Designing a nanobody against archaeal RaiA

A protein surface that mixes helix and strand poses two chemical problems at once. Helices mostly present side chains, which a binder has to match in shape and polarity, while an exposed strand can also offer backbone groups that need well-aligned hydrogen-bond partners. The surface in question belongs to the ribosome-associated translation inhibitor RaiA from a Candidatus Woesearchaeota archaeon, and the sequence used may be just one domain of it.

Target: MAIKYVGVNKLADVQQASVIKISNKYYEKIARCLKKEVDVSLQIKLEDVEGKRERFHIRIQVDQPSRLLRSHAAEWDLNMSLHKAYEAILREIEHKFRTKPLKWRSLIKRQQKDEL

Starting nanobody: QVQLQESGGGLVQAGGSLRLSCAASGHTDSTNSYGWFRQAPGKEREFVGAIGVLLGRTSYADSVKDRFTISRDNAKNTVYLEMNNLKPEDTAVYYCAATEWYHVRTYIEEHYEYWGQGTQVTVSS

Modelled complex:
């Protein structure tokens, strides 16, 4: 399991924790659909509108032997933007690979790793 | 692209303390994890501990747990290894390592893309 975060360290600690928690849950789903461990890259950029608003631009990339899977979302709410970007990845997997989620009950448990 | 420089090694008596520093430079904004490894003469390099850039979470090898502490100063791009209650078996060259990836298995040295040149720690009886 490998996730690369870009631009996340500039967020508040509460937001960083949300990014990690949500990303770990979706990683489990992505790996289950693809039936293997994959490398996932998540980039967050903040759009400053009139010096006060923050819009969360999120880009997700999943490495595949045959092709890269990519998505993007931009929302005023961080969690909404994360969910939309990850759900777009899952939708692409189901559509393009016609995969069903497997019972990967133990993918995370078998690796038995503490999160950093 | 990322350069790592260890410092703070030296000679210390058993039971003593030492603090190592790892200064990171270059394209550090894509670095997600730092690790400390050590290699005693005639032995394989072994994992000591790691720290994640996000939230500063740490993990340690069992042999150093509760004696060693890893911390990071984000403003200085510097990672520290605080070593307390040192033992002769802690004698080794200590290496700082970094990766652009958050790996669940922090102890696997092949996951680390960047390495410092090491600093010698010698613990006398």
């Amino acid at each position: 399991m490998a996730i690369k975060y870009v631009g996340v360290n500039k967020l508040a600690d509460v937001q960083q924790a949300s990014v990690i928690k949500i990303s770990n849950k979706y990683y489990e789903k992505i790996a289950r659909c693809l039936k293997k461990e994959v490398d996932v890259s998540l980039q967050i950029k903040l759009e400053d509108v009139e010096g006060k608003r923050e819009r969360f631009h999120i880009r997700i990339q999943v490495d595949q032997p045959s092709r890269l899977l990519r998505s993007h979302a931009a929302e005023w709410d961080l969690n909404m933007s994360l969910h939309k970007a990850y759900e777009a990845i899952l939708r692409e997997i189901e559509h393009k690979f016609r995969t069903k989620p497997l019972k990967w009950r133990s993918l995370i448990k078998r690796q038995q790793k503490d999160e950093l | 692209q990322v350069q790592l420089q260890e410092s703070g090694g030296g000679l210390v008596q058993a039971g003593g303390s030492l603090r190592l520093s790892c200064a990171a430079s270059g394209h550090t904004d894509s670095t997600n994890s730092y690790g400390w490894f050590r290699q005693a003469p005639g032995k394989e390099r072994e994992f000591v501990g790691a720290i994640g850039v996000l939230l500063g979470r740490t993990s340690y090898a069992d042999s150093v747990k509760d004696r060693f502490t890893i911390s990071r100063d984000n403003a200085k791009n510097t990672v520290y290894l605080e070593m307390n209650n040192l033992k002769p078996e802690d004698t080794a060259v200590y290496y700082c390592a970094a990766t652009e990836w958050y790996h669940v298995r922090t102890y696997i040295e092949e996951h680390y893309e960047y390495w410092g040149q090491g600093t010698q720690v010698t613990v006398s009886s």

Every structure and binding outcome here is computed rather than measured. Residues are numbered sequentially along each chain, with no antibody numbering scheme. Each step makes one mutation in the template, meaning the best design so far. The first template is the starting nanobody, which has no reliably predicted position on the target.

The first step is W101H, in CDR3, and in the prediction it looks like a worse binder than the template. Histidine offers a smaller, more polar ring than tryptophan, with less surface to bury. Neither design settles into a dependable pose, however, so no particular contact can be blamed. Trp101 stays.

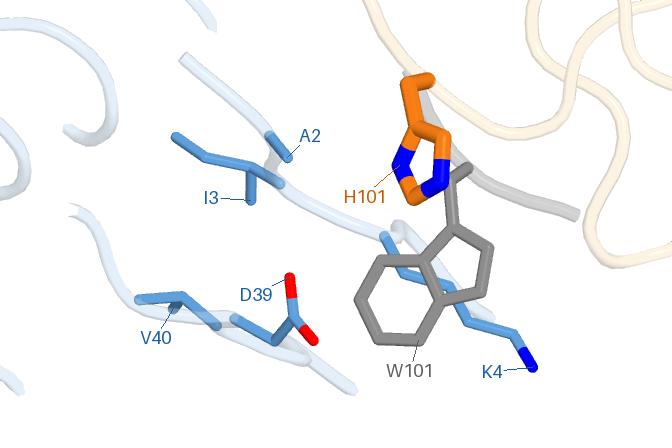
W101H near target Ala2, Ile3, Lys4, Asp39 and Val40, with the old side chain gray, the new one orange and target residues blue. Each close-up shows one of several predicted models, with close polar atoms joined by dashes; the text follows the consensus of the predictions, so the two can differ.

With V104S, also in CDR3, the nanobody is predicted to bind better. It now takes up a defined position, with Ser104 against the target's Met1. That contact seems too modest to explain the gain, and replacing a greasy, branched side chain with a small polar one may also suit the loop's shape or exposure to water. V104S enters the template.

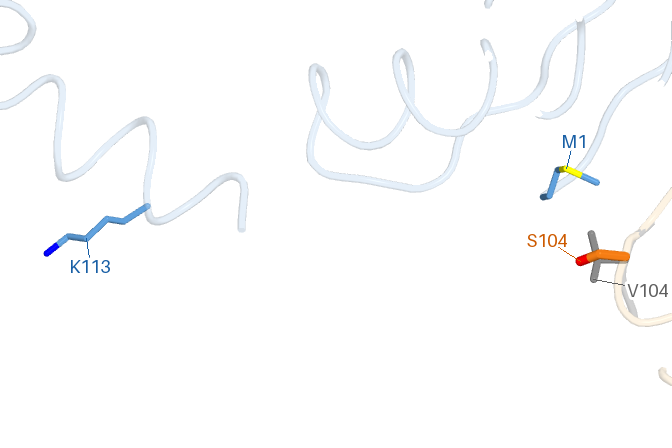
V104S with target Met1 and Lys113.

Next door, R105D leaves predicted binding on par with the template. The binder's Arg105 forms a salt bridge with target Glu37, whereas aspartate finds no lasting partner. Since even reversing the charge makes little difference, this bridge probably contributes little, as is common for ion pairs exposed to water. The template keeps arginine.

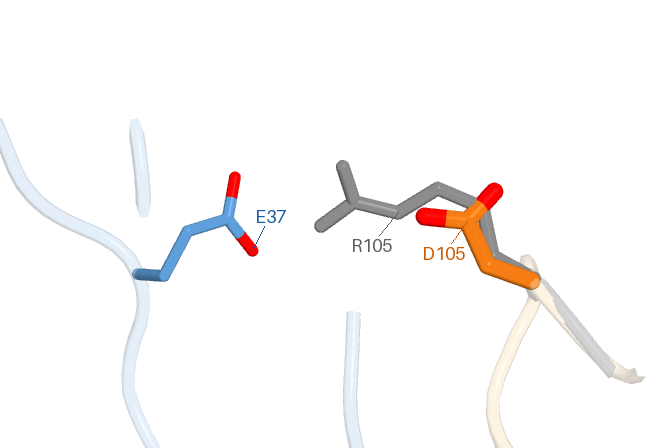
R105D with target Glu37.

N32L, in CDR1, looks like a weaker binder in the model. The amide of the binder's Asn32 hydrogen-bonds to the backbone of target Tyr5, in a strand. Leucine is similar in size but cannot make that bond, and the variant's placement becomes uncertain. The bond may help to position this template, which retains Asn32.

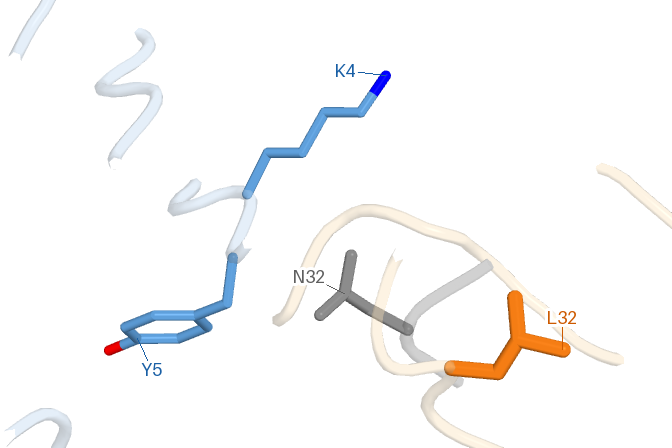
N32L with target Lys4 and Tyr5.

The prediction for L54S, in CDR2, is much worse binding. The binder's Leu54 nestles among target Tyr5, Val8, Asn9 and Ile20, where strand and helical residues form a largely nonpolar patch. With serine, no dependable pose remains. A short hydroxyl side chain probably leaves that patch unfilled, and the mutation is dropped.

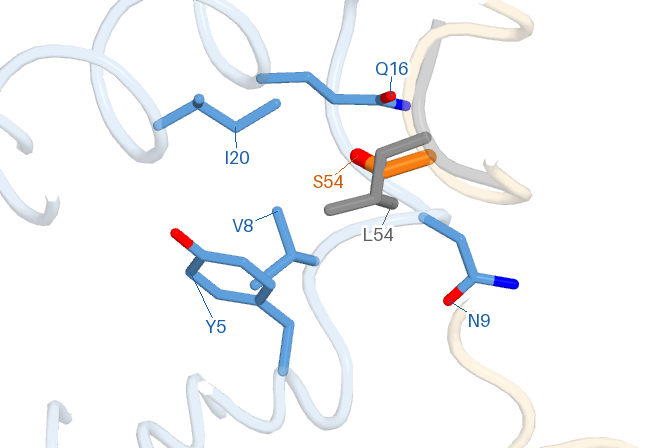
L54S laid onto the earlier design's pose, with target Tyr5, Val8, Asn9, Gln16 and Ile20.

L55M, at the neighboring CDR2 position, likely loosens binding, according to the calculation. The binder's Leu55 lies along a target helix, touching Asp13, Gln16, Ala17 and Ile20, while its backbone hydrogen-bonds to Gln16. The methionine variant cannot be placed with confidence. Methionine is also hydrophobic, but it is unbranched and more flexible, which suggests that shape matters here. Leu55 stays.

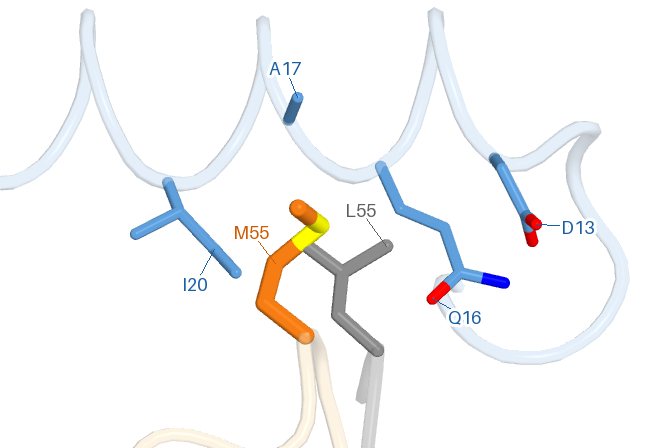
L55M with target Asp13, Gln16, Ala17 and Ile20.

G52R, in CDR2, looks like a far better binder than the template in the prediction. Neither glycine nor arginine holds a steady contact with the target, so direct contacts do not explain the result. What appears instead is contact between the binder's Tyr102, in CDR3, and target Ile20. Arginine may restrict CDR2 or brace the neighboring loops, though that is only an inference. G52R is carried forward.

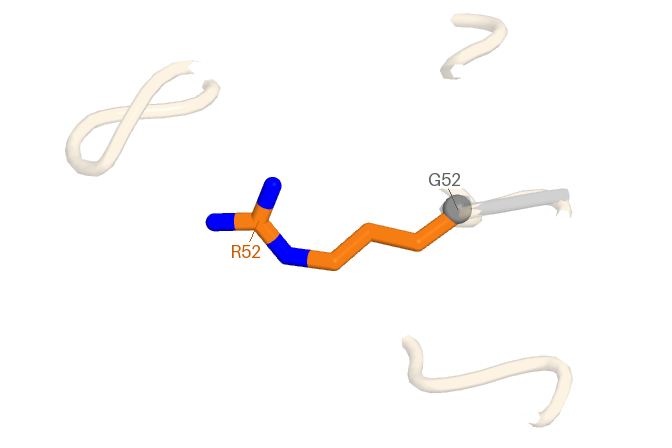
G52R, with no target residue close enough to be drawn.

For L55I, the computed result is much weaker binding. Isoleucine keeps the contacts with target Asp13, Gln16 and Ala17, along with the backbone hydrogen bond to Gln16, but loses Ile20. It has the same atoms as leucine and branches closer to the backbone, which apparently keeps it from covering that nonpolar part of the helix. The template is unchanged.

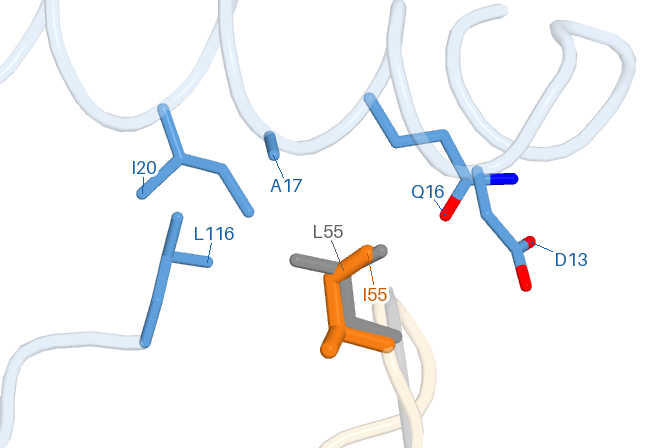
L55I with target Asp13, Gln16, Ala17, Ile20 and Leu116.

N32L is tried again, now alongside Arg52, and its predicted binding is about level with the template. The hydrogen bond to the backbone of target Tyr5 is lost, but this time the pose holds and leucine rests against Tyr5. Nonpolar contact may make up for the bond once the rest of the interface is better settled. The same mutation can thus fare differently in different templates. With no gain, Asn32 remains.

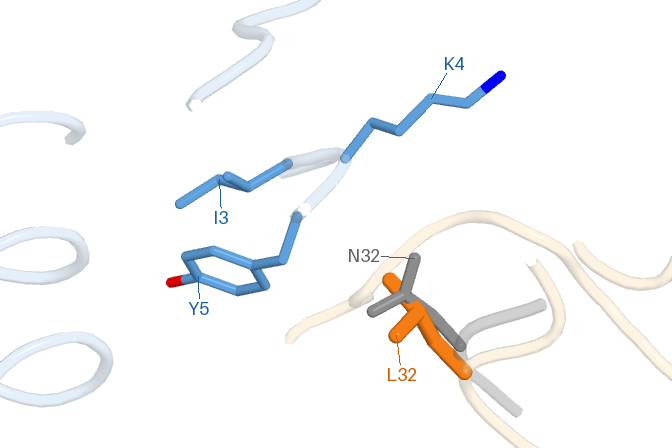
N32L with target Ile3, Lys4 and Tyr5.

L55M also returns in the Arg52 template, where it looks like a far worse binder in the model. This time there is a pose to inspect. Methionine touches target Asp13, Gln16 and Ala17 and preserves the backbone bond to Gln16, yet it misses Ile20, just as isoleucine does. The shared loss suggests that reaching Ile20 is an important part of leucine's job, and leucine is kept.

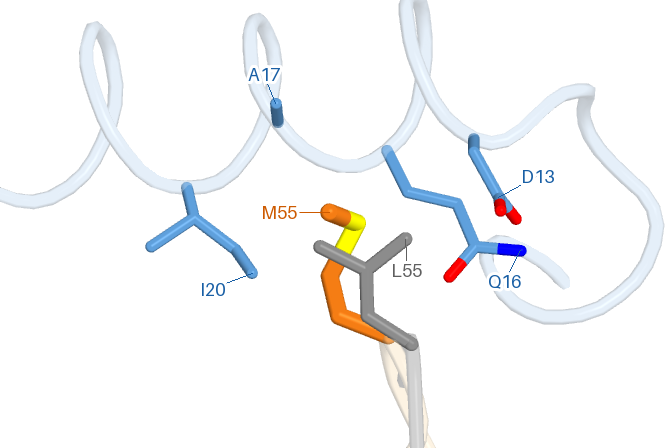
L55M, with the old binder laid onto the new pose, beside target Asp13, Gln16, Ala17 and Ile20.

L54Y is predicted to bind much more poorly than the template. Leucine's fit among target Tyr5, Val8, Asn9 and Ile20 gives way to a complex with no settled arrangement. The long, rigid aromatic side chain may be too much for the space. Taken with the serine result, this points to a site suited to a medium-sized aliphatic group. Leu54 stays.

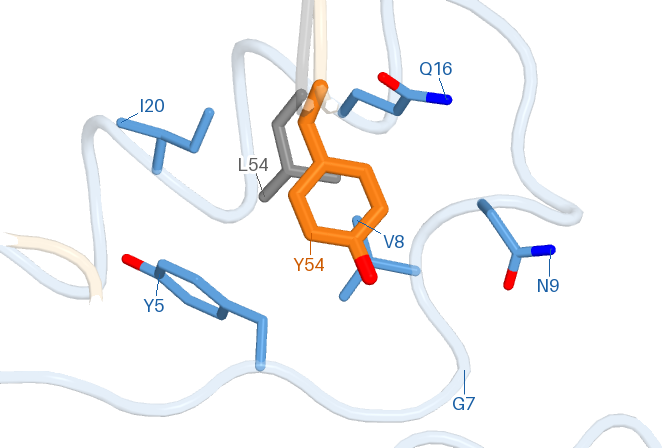
L54Y with target Tyr5, Gly7, Val8, Asn9, Gln16 and Ile20.

S33G, in CDR1, gives a likely tighter binder by the calculation. Position 33 has no persistent contact with the target before or after. The adjacent Asn32, however, now lies against target Tyr5 as well as hydrogen-bonding to its backbone. Glycine takes less room and permits more backbone angles, which may let its neighbor sit closer. S33G joins the template.

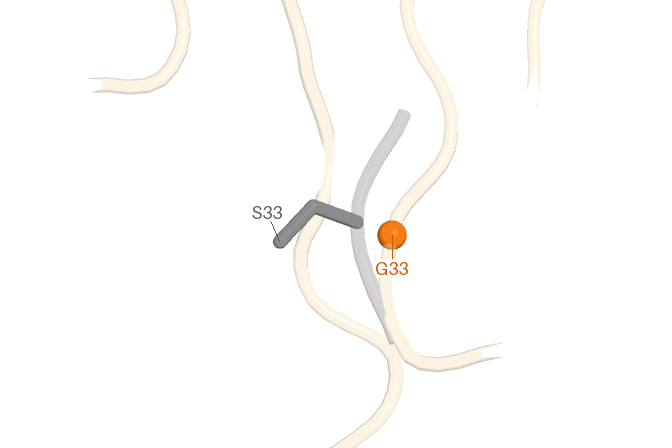
S33G, with no target residue near enough to be drawn.

L55S looks, in the prediction, like a far weaker binder than the template. Leucine's contacts along the target helix from Asp13 to Ile20 are replaced by an uncertain pose. Serine could in principle hydrogen-bond to Asp13 or Gln16, but it offers almost no nonpolar surface for Ala17 and Ile20. That shortfall fits the other results at this position, and the mutation is set aside.

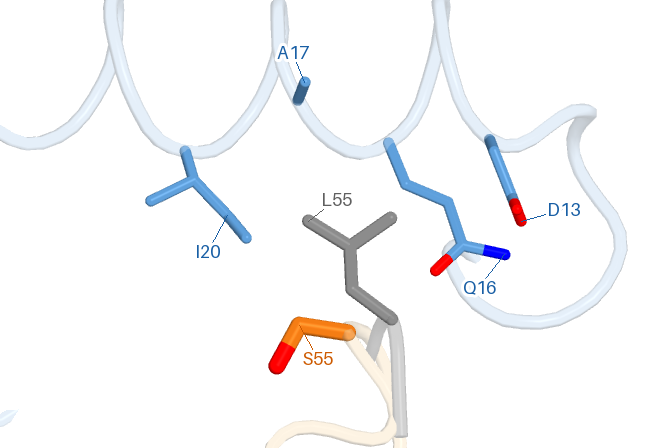
L55S laid onto the earlier design's pose, with target Asp13, Gln16, Ala17 and Ile20.

With Y102A, in CDR3, predicted binding improves. The binder's Tyr102 makes a backbone-to-backbone hydrogen bond with target Ile3 and touches Tyr5 and Ile20. Alanine keeps the bond and the Tyr5 contact while giving up Ile20, so the contacts alone do not account for the gain. The ring may crowd a region that Leu54 and Leu55 already cover, and its contact with Ile20 is evidently dispensable in the model. Y102A is carried forward.

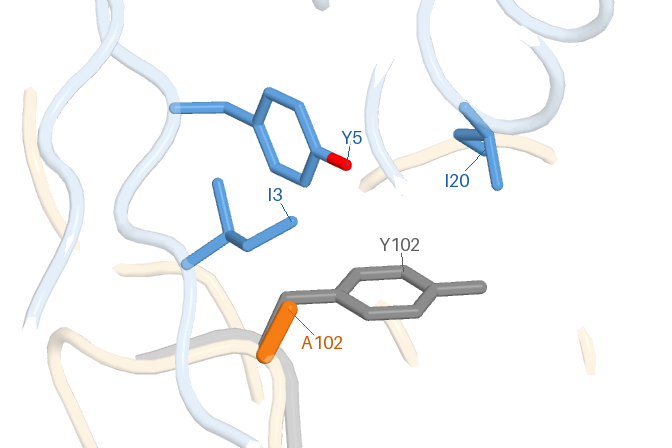
Y102A with target Ile3, Tyr5 and Ile20.

N32Y is computed to be far looser than the template. Asn32 both touches target Tyr5 and bonds to its backbone, whereas the tyrosine variant has no trustworthy placement. Because leucine is tolerated in the Arg52 template of the ninth step, losing the hydrogen bond is probably not the whole explanation. The ring may be too bulky to sit beside the strand. Asn32 stays.

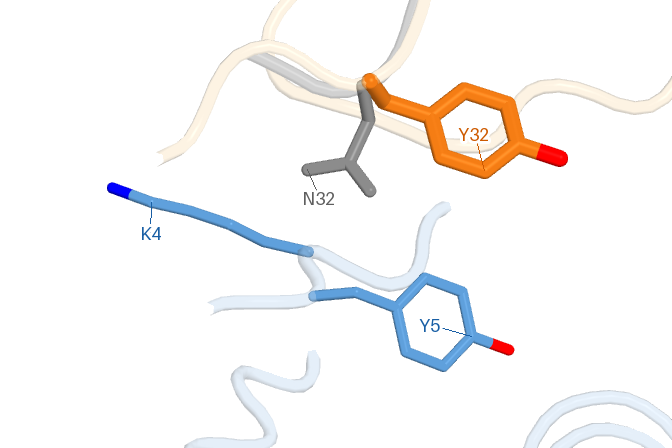
N32Y with target Lys4 and Tyr5.

A102S looks like neither a better nor a worse binder in the prediction. Serine makes the same backbone bond to target Ile3 and the same contact with Tyr5 as alanine, and its hydroxyl gains no new partner. The position seems to work mainly through its backbone, with either small side chain acceptable. Alanine is retained.

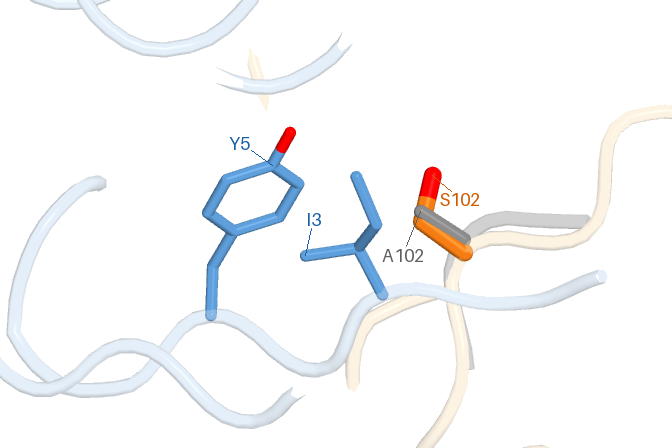
A102S with target Ile3 and Tyr5.

The best design overall carries S33G, G52R, Y102A and V104S. It is predicted to bind far better than the starting nanobody, and its interface is modelled with confidence.

Final nanobody: QVQLQESGGGLVQAGGSLRLSCAASGHTDSTNGYGWFRQAPGKEREFVGAIRVLLGRTSYADSVKDRFTISRDNAKNTVYLEMNNLKPEDTAVYYCAATEWAHSRTYIEEHYEYWGQGTQVTVSS

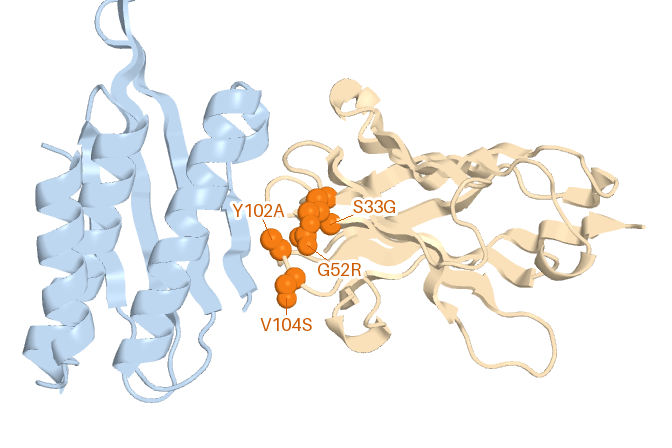
The whole final complex, with the target pale blue, the binder pale orange and the side chains that differ from the start as orange spheres.

On the helical side of this target, the predictions favor two leucines in CDR2. Leu54 fills the patch formed by target Tyr5, Val8, Asn9 and Ile20, and Leu55 follows the helix from Asp13 to Ile20, with a backbone bond to Gln16. Every replacement tried at either position is predicted to weaken binding, even isoleucine and methionine at 55. Beside them, the binder's Val53 touches target Asn9.

Along the target's first strand, the predictions favor backbone hydrogen bonds and compact side chains. Position 102 pairs with Ile3 and does best as alanine or serine. Position 32 suits asparagine, which bonds to the backbone of Tyr5, although leucine can stand in within a suitable template. The binder's Trp101 covers target Ala2, Ile3, Lys4 and Asp39, and is preferred to histidine in its one early comparison. Target Lys4 also meets the binder's Ser30 and forms a salt bridge with Glu100, though neither binder position is tested.

Outside the main contacts, the predictions favor Gly33, Arg52 and Ser104, probably for their influence on the loops, and show little preference between arginine and aspartate at 105. They argue against tyrosine at 32, 54 or 102, against serine in place of either leucine, and against any side chain at 55 that fails to reach target Ile20.